Interviewer: The target is a DUF6894 family protein from Methylobacterium: MYQRYFFDLTDGLTTIRDDRGVEVYGLSMAVLYAREAVEEMRQSGELIQFGDDWQFLVRTDDGTVLATVDVSGVYSLN

The starting nanobody is: DVQLVESGGGLVQPGGSLRLSCAASGFTFSSYDMGWFRQAPGKEREFIGSIDRSGGETFYAVSEKGRFTISRDNSKNTLYLQMNSLRPEDTAVYYCAANKFAHFWIIWDYWGQGTLVTVSS

Predicted structure:
């Protein structure tokens, strides 16, 4: 089922909210997308400013967090 | 030096239309997704919508409900916001912003200075 997932970036204290999101087919595809976003940040040099304690929260529009993906690419399902 | 310069703001009556422009320089415009934001007095900055770097896909925040249209002209390095059926609640400073990432839209690399839109009788 195609659904819009949002990818907030957080260190547990500060959260940078994703206002746009991406429409993909299911949670597994959303997690893959978040891991690709982490890799893009790594290749662009953006991860230097975020440190190891930052992670993406994979959520739905209602704010329900379904998964997390840290900046090393390790993920957890909720 | 990177610049994003909004123009086209001004005073308009309720029900009117206005077209904003955002002129970009100092970076490869066609390699960036672009977005529009606004900030009304005393409120937090609000995302309006975005357009991908090719101009093929647009995304709008739900609050706009079809009154606004985002477009871009990569040959002129210019982003546009067409606003129709304007209401006093649309009174705000409007900002354009640029994002280099293909996979997320939480980091906006460049911001304009803003252009004021006032909707009043």
């Amino acid at each position: 089922m195609y659904q819009r997932y949002f990818f907030d970036l957080t260190d547990g204290l500060t959260t940078i909210r994703d206002d746009r999101g991406v429409e993909v087919y299911g949670l597994s595809m959303a997690v893959l997308y978040a891991r690709e976003a982490v890799e893009e940040m790594r290749q662009s040099g953006e991860l230097i400013q975020f440190g190891d304690d930052w992670q993406f929260l994979v959520r739905t529009d209602d704010g329900t967090v379904l998964a997390t993906v840290d900046v090393s690419g390790v993920y957890s399902l909720n | 030096d990177v610049q994003l310069v909004e123009s086209g703001g001004g005073l308009v009556q309720p029900g009117g239309s206005l077209r904003l422009s955002c002129a970009a320089s100092g970076f490869t415009f066609s390699s960036y997704d672009m977005g529009w934001f606004r900030q009304a007095p005393g409120k937090e900055r609000e995302f309006i919508g975005s357009i991908d770097r090719s101009g093929g896909e647009t995304f709008y925040a739900v609050s706009e409900k079809g009154r606004f249209t985002i477009s871009r002209d990569n040959s002129k390095n210019t982003l546009y916001l067409q606003m129709n059926s304007l209401r006093p609640e649309d009174t705000a400073v409007y900002y354009c912003a640029a994002n280099k990432f293909a996979h997320f839209w939480i980091i906006w690399d460049y911001w304009g200075q803003g252009t004021l839109v006032t909707v009043s009788s």

Designer: All structures and outcomes here are a model's predictions, not measurements, and real binding may differ.

Interviewer: Numbering sequentially along each chain, the first round changes the binder's CDR3: F to I at position 101 and F to Y at position 104. What happens?

Designer: F101 rests against target E40, M41 and E46, and F104 against A37 and M41. The variant is predicted to bind worse than the start, which remains the parent, our running best. No reliable pose emerges. The fit around target M41 may suffer, but either substitution could be responsible.

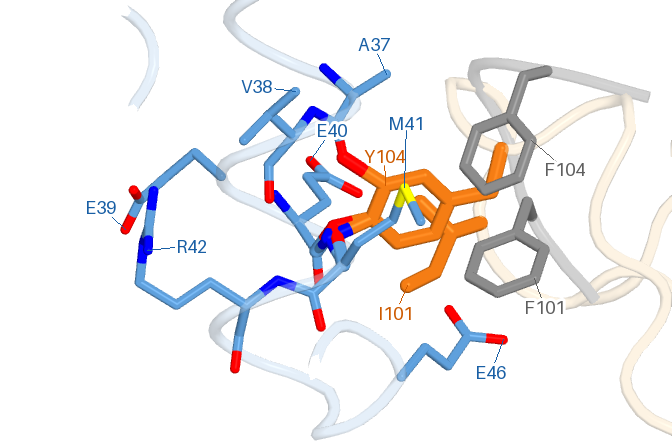
F to I at position 101 and F to Y at position 104, old side chains gray and new orange, with target residues including A37, M41 and E46 blue. Each close-up shows one of several predicted models, with close polar atoms joined by dashes; the text goes by what most predictions agree on, which may be fewer bonds.

Interviewer: What about S to G at position 50 with F to N at position 104?

Designer: S50, in CDR2, only grazes target R20, while F104 covers target A37 and M41. This pair underperforms in silico and has no dependable placement. Polar asparagine may suit that nonpolar patch poorly, though glycine could also loosen the binder's backbone.

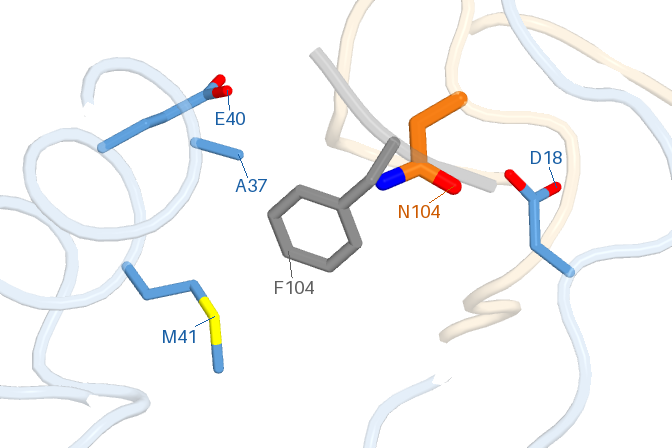
F to N at position 104, overlaid on the parent's pose near target A37 and M41.

Interviewer: And F to E at position 59 with I to W at position 107?

Designer: F59 lies against target R4 and R20, and I107 meets target F50. The design is predicted to bind more weakly, with its position uncertain. Losing a ring beside the arginines or crowding F50 could each explain it.

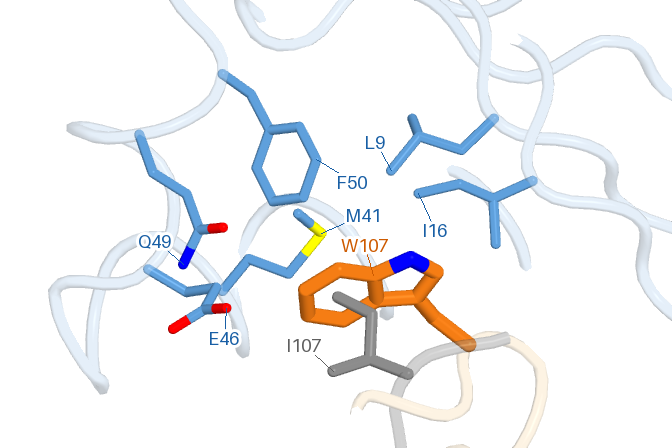
I to W at position 107, near target M41, Q49 and F50.

Interviewer: How does K to F at position 100 fare?

Designer: K100 forms a salt bridge with target E46. With phenylalanine, the nanobody is less likely to bind, by the model. Its new contacts are unclear, but an uncharged ring cannot replace that charge pairing, which plausibly accounts for the loss.

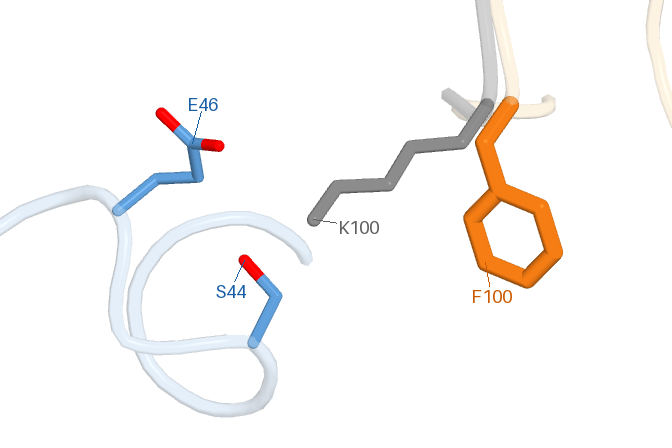
K to F at position 100, beside target S44 and E46.

Interviewer: What does I to A at position 106 do?

Designer: I106 touches target L9, I16, D18 and F56. The alanine variant is predicted to bind more tightly and becomes the parent. A106 keeps the contacts with I16 and D18, and binder F104 now reaches target F56. A smaller side chain may let the neighbouring part of CDR3 settle closer.

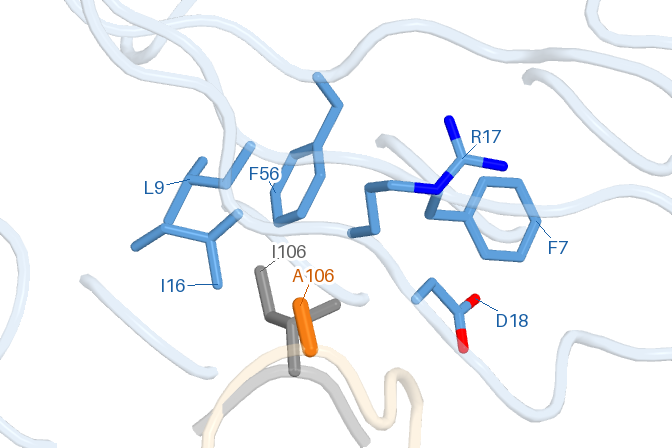
I to A at position 106, among target L9, I16, D18 and F56.

Interviewer: Then W to S at position 105, with A to I at position 106?

Designer: In this parent, W105 lies on target R20 and G21, and A106 on I16 and D18. The variant is predicted to bind far worse, with no trustworthy pose. Restoring isoleucine undoes the previous gain, and serine may add to the loss by being too short to replace tryptophan's contacts.

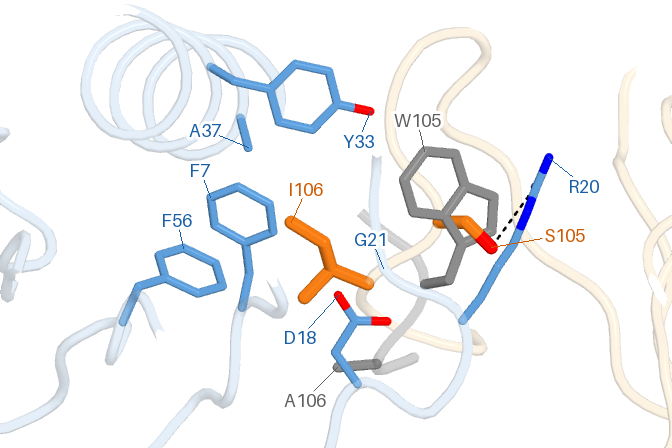
W to S at position 105 and A to I at position 106, near target D18, R20 and G21.

Interviewer: How about F to L at position 59 and W to L at position 105?

Designer: Both rings touch target R20, with F59 also meeting R4 and W105 meeting G21. The double leucine greatly underperforms in silico and cannot be placed reliably. Hydrophobicity alone may be insufficient on this polar surface, since leucine's side chain offers neither a flat face nor hydrogen bonds.

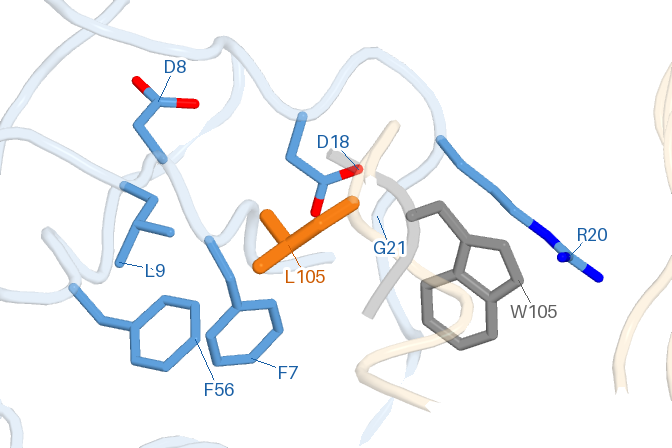
W to L at position 105, near target D18, R20 and G21.

Interviewer: What comes of F to M at position 101?

Designer: F101 sits against E40, M41 and E46 on a helical stretch of the target. With methionine, the design is predicted to bind much more weakly. There is no clear pose to inspect, but this lone substitution suggests that a flexible chain cannot stand in for the broad, rigid ring.

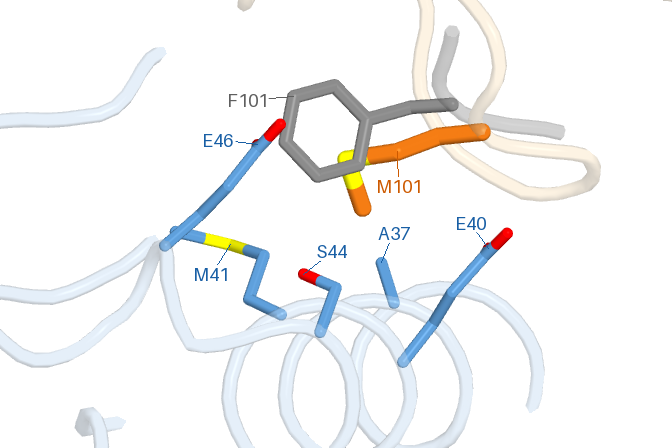
F to M at position 101, beside target E40, M41 and E46.

Interviewer: And F to P at position 59?

Designer: That replaces the ring lying against target R4 and R20. The variant is far less likely to bind, by the model, and its contacts are unresolved. Proline probably cannot cover the arginines, and it may also distort the binder's backbone.

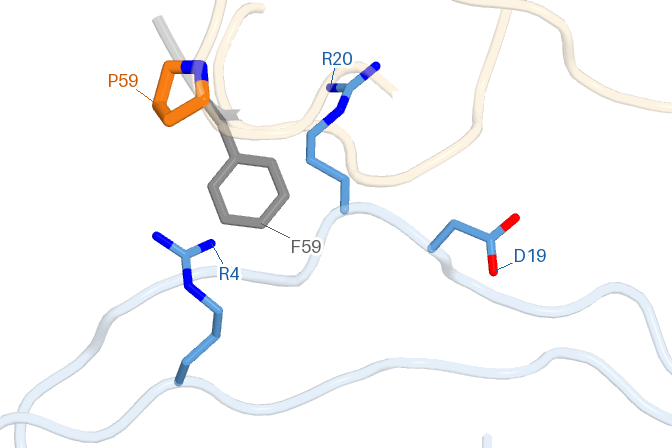
F to P at position 59, near target R4, D19 and R20.

Interviewer: What about F to M at position 59 with F to V at position 104?

Designer: F59 contacts those same arginines, while F104 touches target A37, M41 and F56. Together the substitutions are predicted to bind far worse, without a convincing pose. Both remove aromatic surface, but this round cannot say which loss matters.

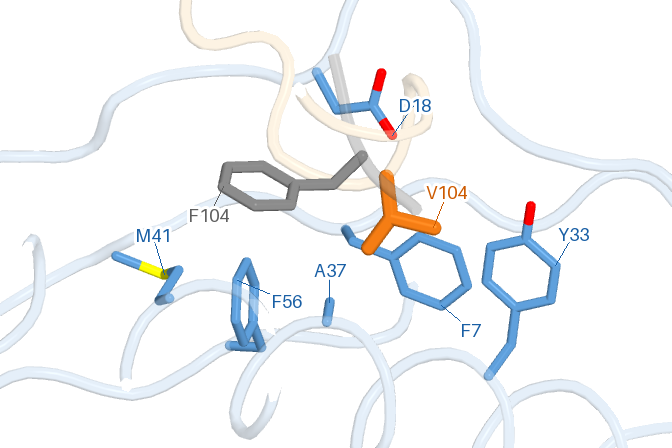
F to V at position 104, overlaid on the parent's pose near target A37, M41 and F56.

Interviewer: How do H to R at position 103 and A to I at position 106 fare?

Designer: H103 nestles against target Y33, E36 and A37 and hydrogen-bonds to E40, while A106 touches target I16 and D18. The pair underperforms in silico, with no settled placement. Returning to isoleucine could explain that alone, so we learn little about arginine.

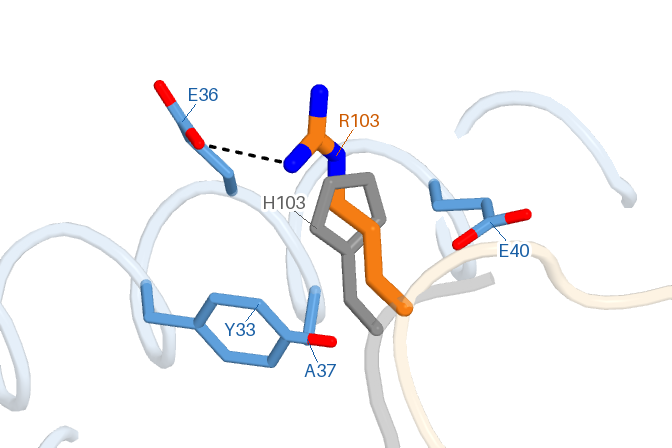
H to R at position 103, among target Y33, E36, A37 and E40.

Interviewer: Then F to Y at position 59, with W to Q at position 105?

Designer: F59 rests on target R4 and R20, and W105 on R20 and G21. This design is predicted to bind better, and both substitutions carry forward. Y59 keeps both arginines and adds target F6. Q105 hydrogen-bonds to target D18, Y33 and the backbone of G21. Binder D33 gains a salt bridge to target R20, which binder F47 now touches too.

In exchange, H103 loses its side-chain hydrogen bond to target E40, and A106 leaves target I16 and D18. The new polar contacts may outweigh those losses, though neither substitution can take sole credit.

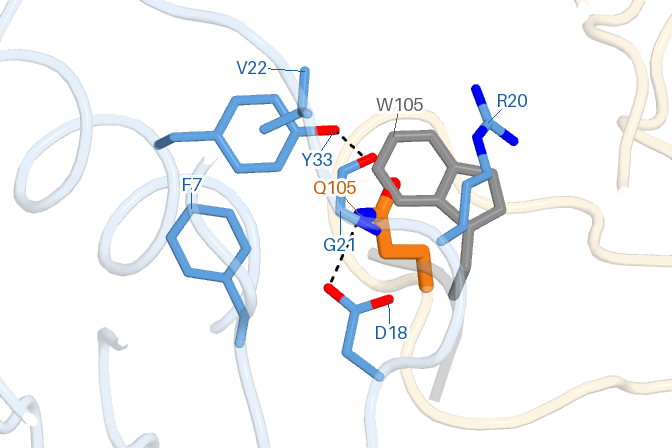
W to Q at position 105, near target D18, G21 and Y33.

Interviewer: What does D to N at position 33 do?

Designer: Binder D33, in CDR1, makes that salt bridge with target R20. The variant is predicted to bind far more weakly and lacks a reliable pose. Asparagine is about the same size but neutral, so the negative charge is probably what counts.

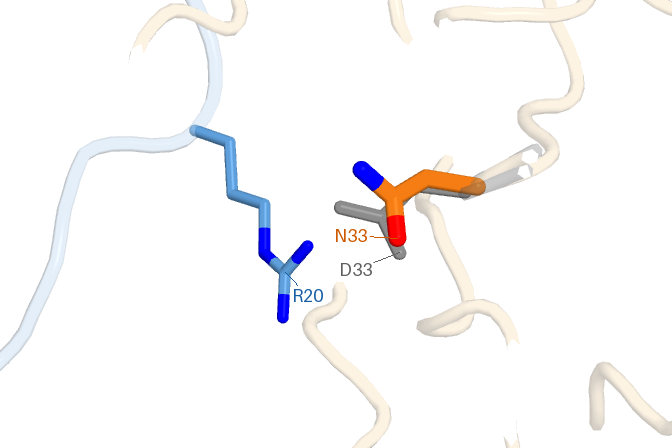
D to N at position 33, beside target R20.

Interviewer: And S to D at position 50 with Y to G at position 59?

Designer: S50 now rests against target R20, and Y59 spans target R4, F6 and R20. By the model, this variant is much less likely to bind, and its arrangement is uncertain. Glycine removes the whole side chain, which an extra acid near R20 may be unable to offset.

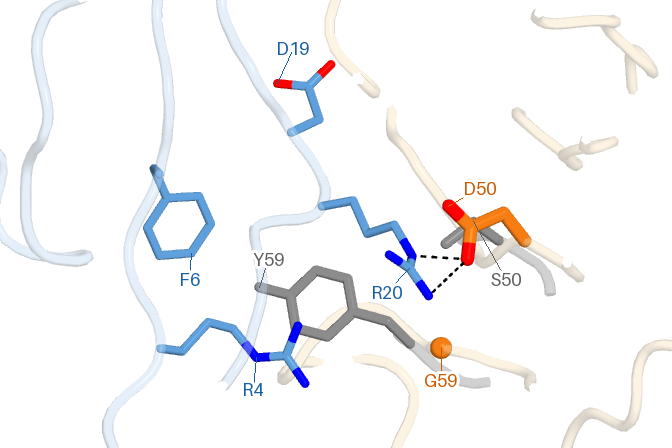
S to D at position 50 and Y to G at position 59, near target R4, F6 and R20.

Interviewer: How about S to T at position 50 with F to Y at position 104?

Designer: S50 touches target R20. F104 contacts target L9, A37, M41 and F56, and its backbone hydrogen-bonds to E40. The variant is predicted to bind worse. T50 hydrogen-bonds to R20, and Y104 to the backbone of target F7 and L9. However, Y104 leaves the helix, and binder D33 loses its salt bridge. Those losses may outweigh the gains, even with binder K100 pairing with target E46 again.

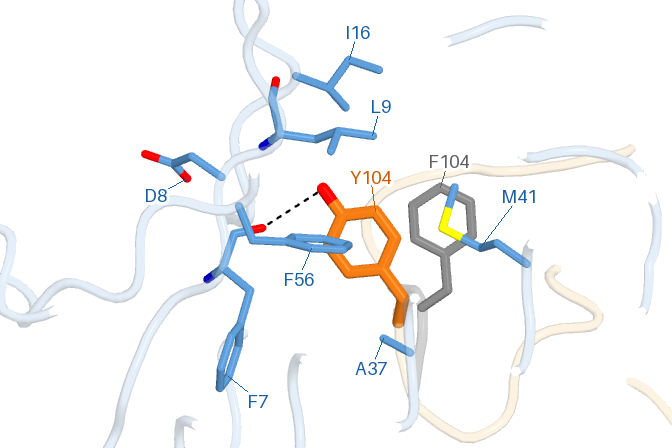
F to Y at position 104, among target F7, L9, A37 and F56.

Interviewer: What comes of D to N at position 33 with Y to T at position 59?

Designer: Binder D33 pairs with target R20, and Y59 covers target R4, F6 and R20. The design underperforms by a wide margin in silico, giving no credible pose. Asparagine alone already carries a large penalty, so threonine's share is unknown.

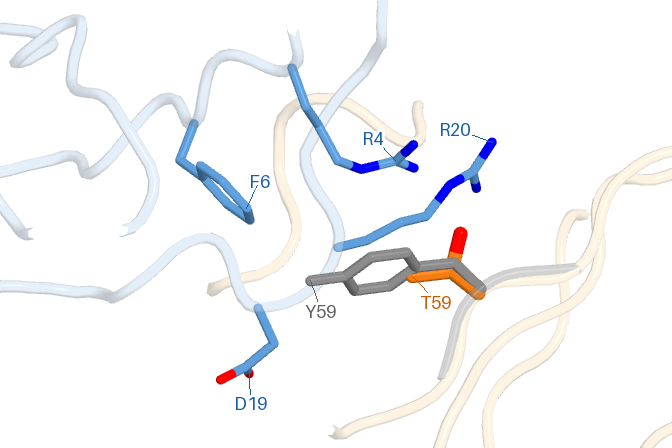
Y to T at position 59, overlaid on the parent's pose near target R4, F6 and R20.

Interviewer: And A to R at position 102 with F to V at position 104?

Designer: A102 hydrogen-bonds through its backbone to target Y33 and E40. F104 touches target L9, A37, M41 and F56, with a backbone bond to E40. This variant is predicted to bind far more tightly and becomes the parent.

R102 keeps the same backbone bonds, and V104 sits against target A37, E40 and M41. A106 regains target I16 and D18, while Q105 loses its hydrogen bond to D18. Valine may fit the helix more compactly, and arginine may complement its acidic residues, although no new salt bridge appears. The contacts don't fully explain so large a gain or separate the two substitutions.

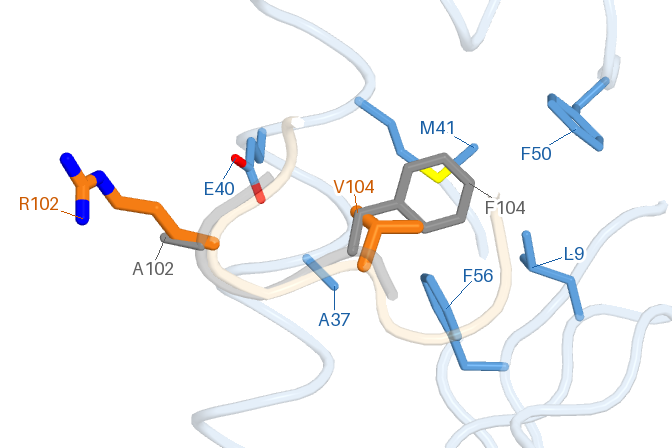
A to R at position 102 and F to V at position 104, near target A37, E40 and M41.

Interviewer: How does Y to D at position 59 fare?

Designer: In this parent, Y59 lies against target R4 and R20. The aspartate variant is predicted to bind far worse. D59 forms a salt bridge with R4 and binder S50 gains a hydrogen bond to R20, but position 59 and binder W108 both lose contact with R20. Aromatic cover for these arginines seems more valuable here than another charge pair.

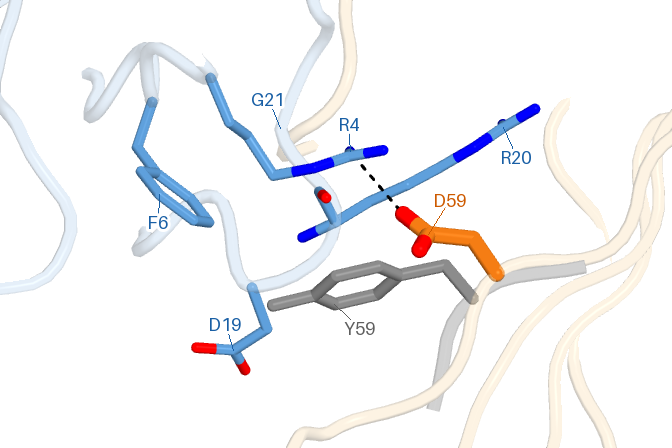
Y to D at position 59, near target R4, F6 and R20.

Interviewer: Which design is best overall?

Designer: The one combining F to Y at position 59, A to R at position 102, F to V at position 104, W to Q at position 105 and I to A at position 106. It is predicted to bind far better than the start, with a confidently modelled interface.

Its sequence is: DVQLVESGGGLVQPGGSLRLSCAASGFTFSSYDMGWFRQAPGKEREFIGSIDRSGGETYYAVSEKGRFTISRDNSKNTLYLQMNSLRPEDTAVYYCAANKFRHVQAIWDYWGQGTLVTVSS

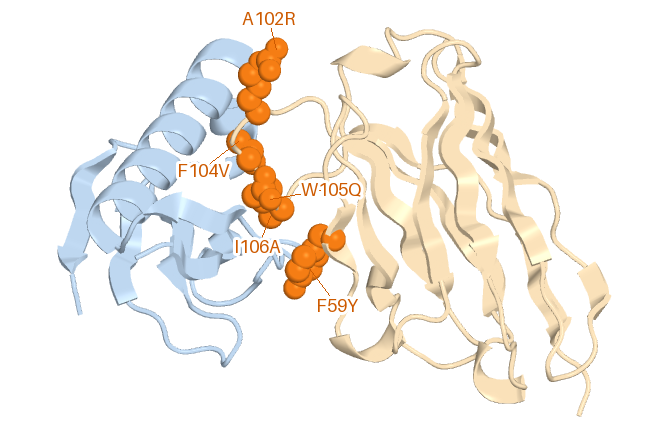
The whole final complex, target pale blue and binder pale orange, with side chains that differ from the start as orange spheres.

Interviewer: What does this target want from a binder?

Designer: Around target R4 and R20, the predictions favor an acid at binder position 33 and an aromatic ring at 59, supported by binder F47 and W108.

Along the target's helical face, they favor phenylalanine at binder position 101, with backbone hydrogen bonds from 102 and 103. Arginine at 102 and valine at 104 are favored as a pair. So are tyrosine at 59 and glutamine at 105, whose amide can bond to target G21 and Y33. Position 106 does better small, and I107 supplies a nonpolar contact with target F50.

The predictions argue against neutralizing binder D33, removing the ring at 59 or 101, or replacing K100 with phenylalanine. They also caution against adding polar bonds at the expense of existing packing.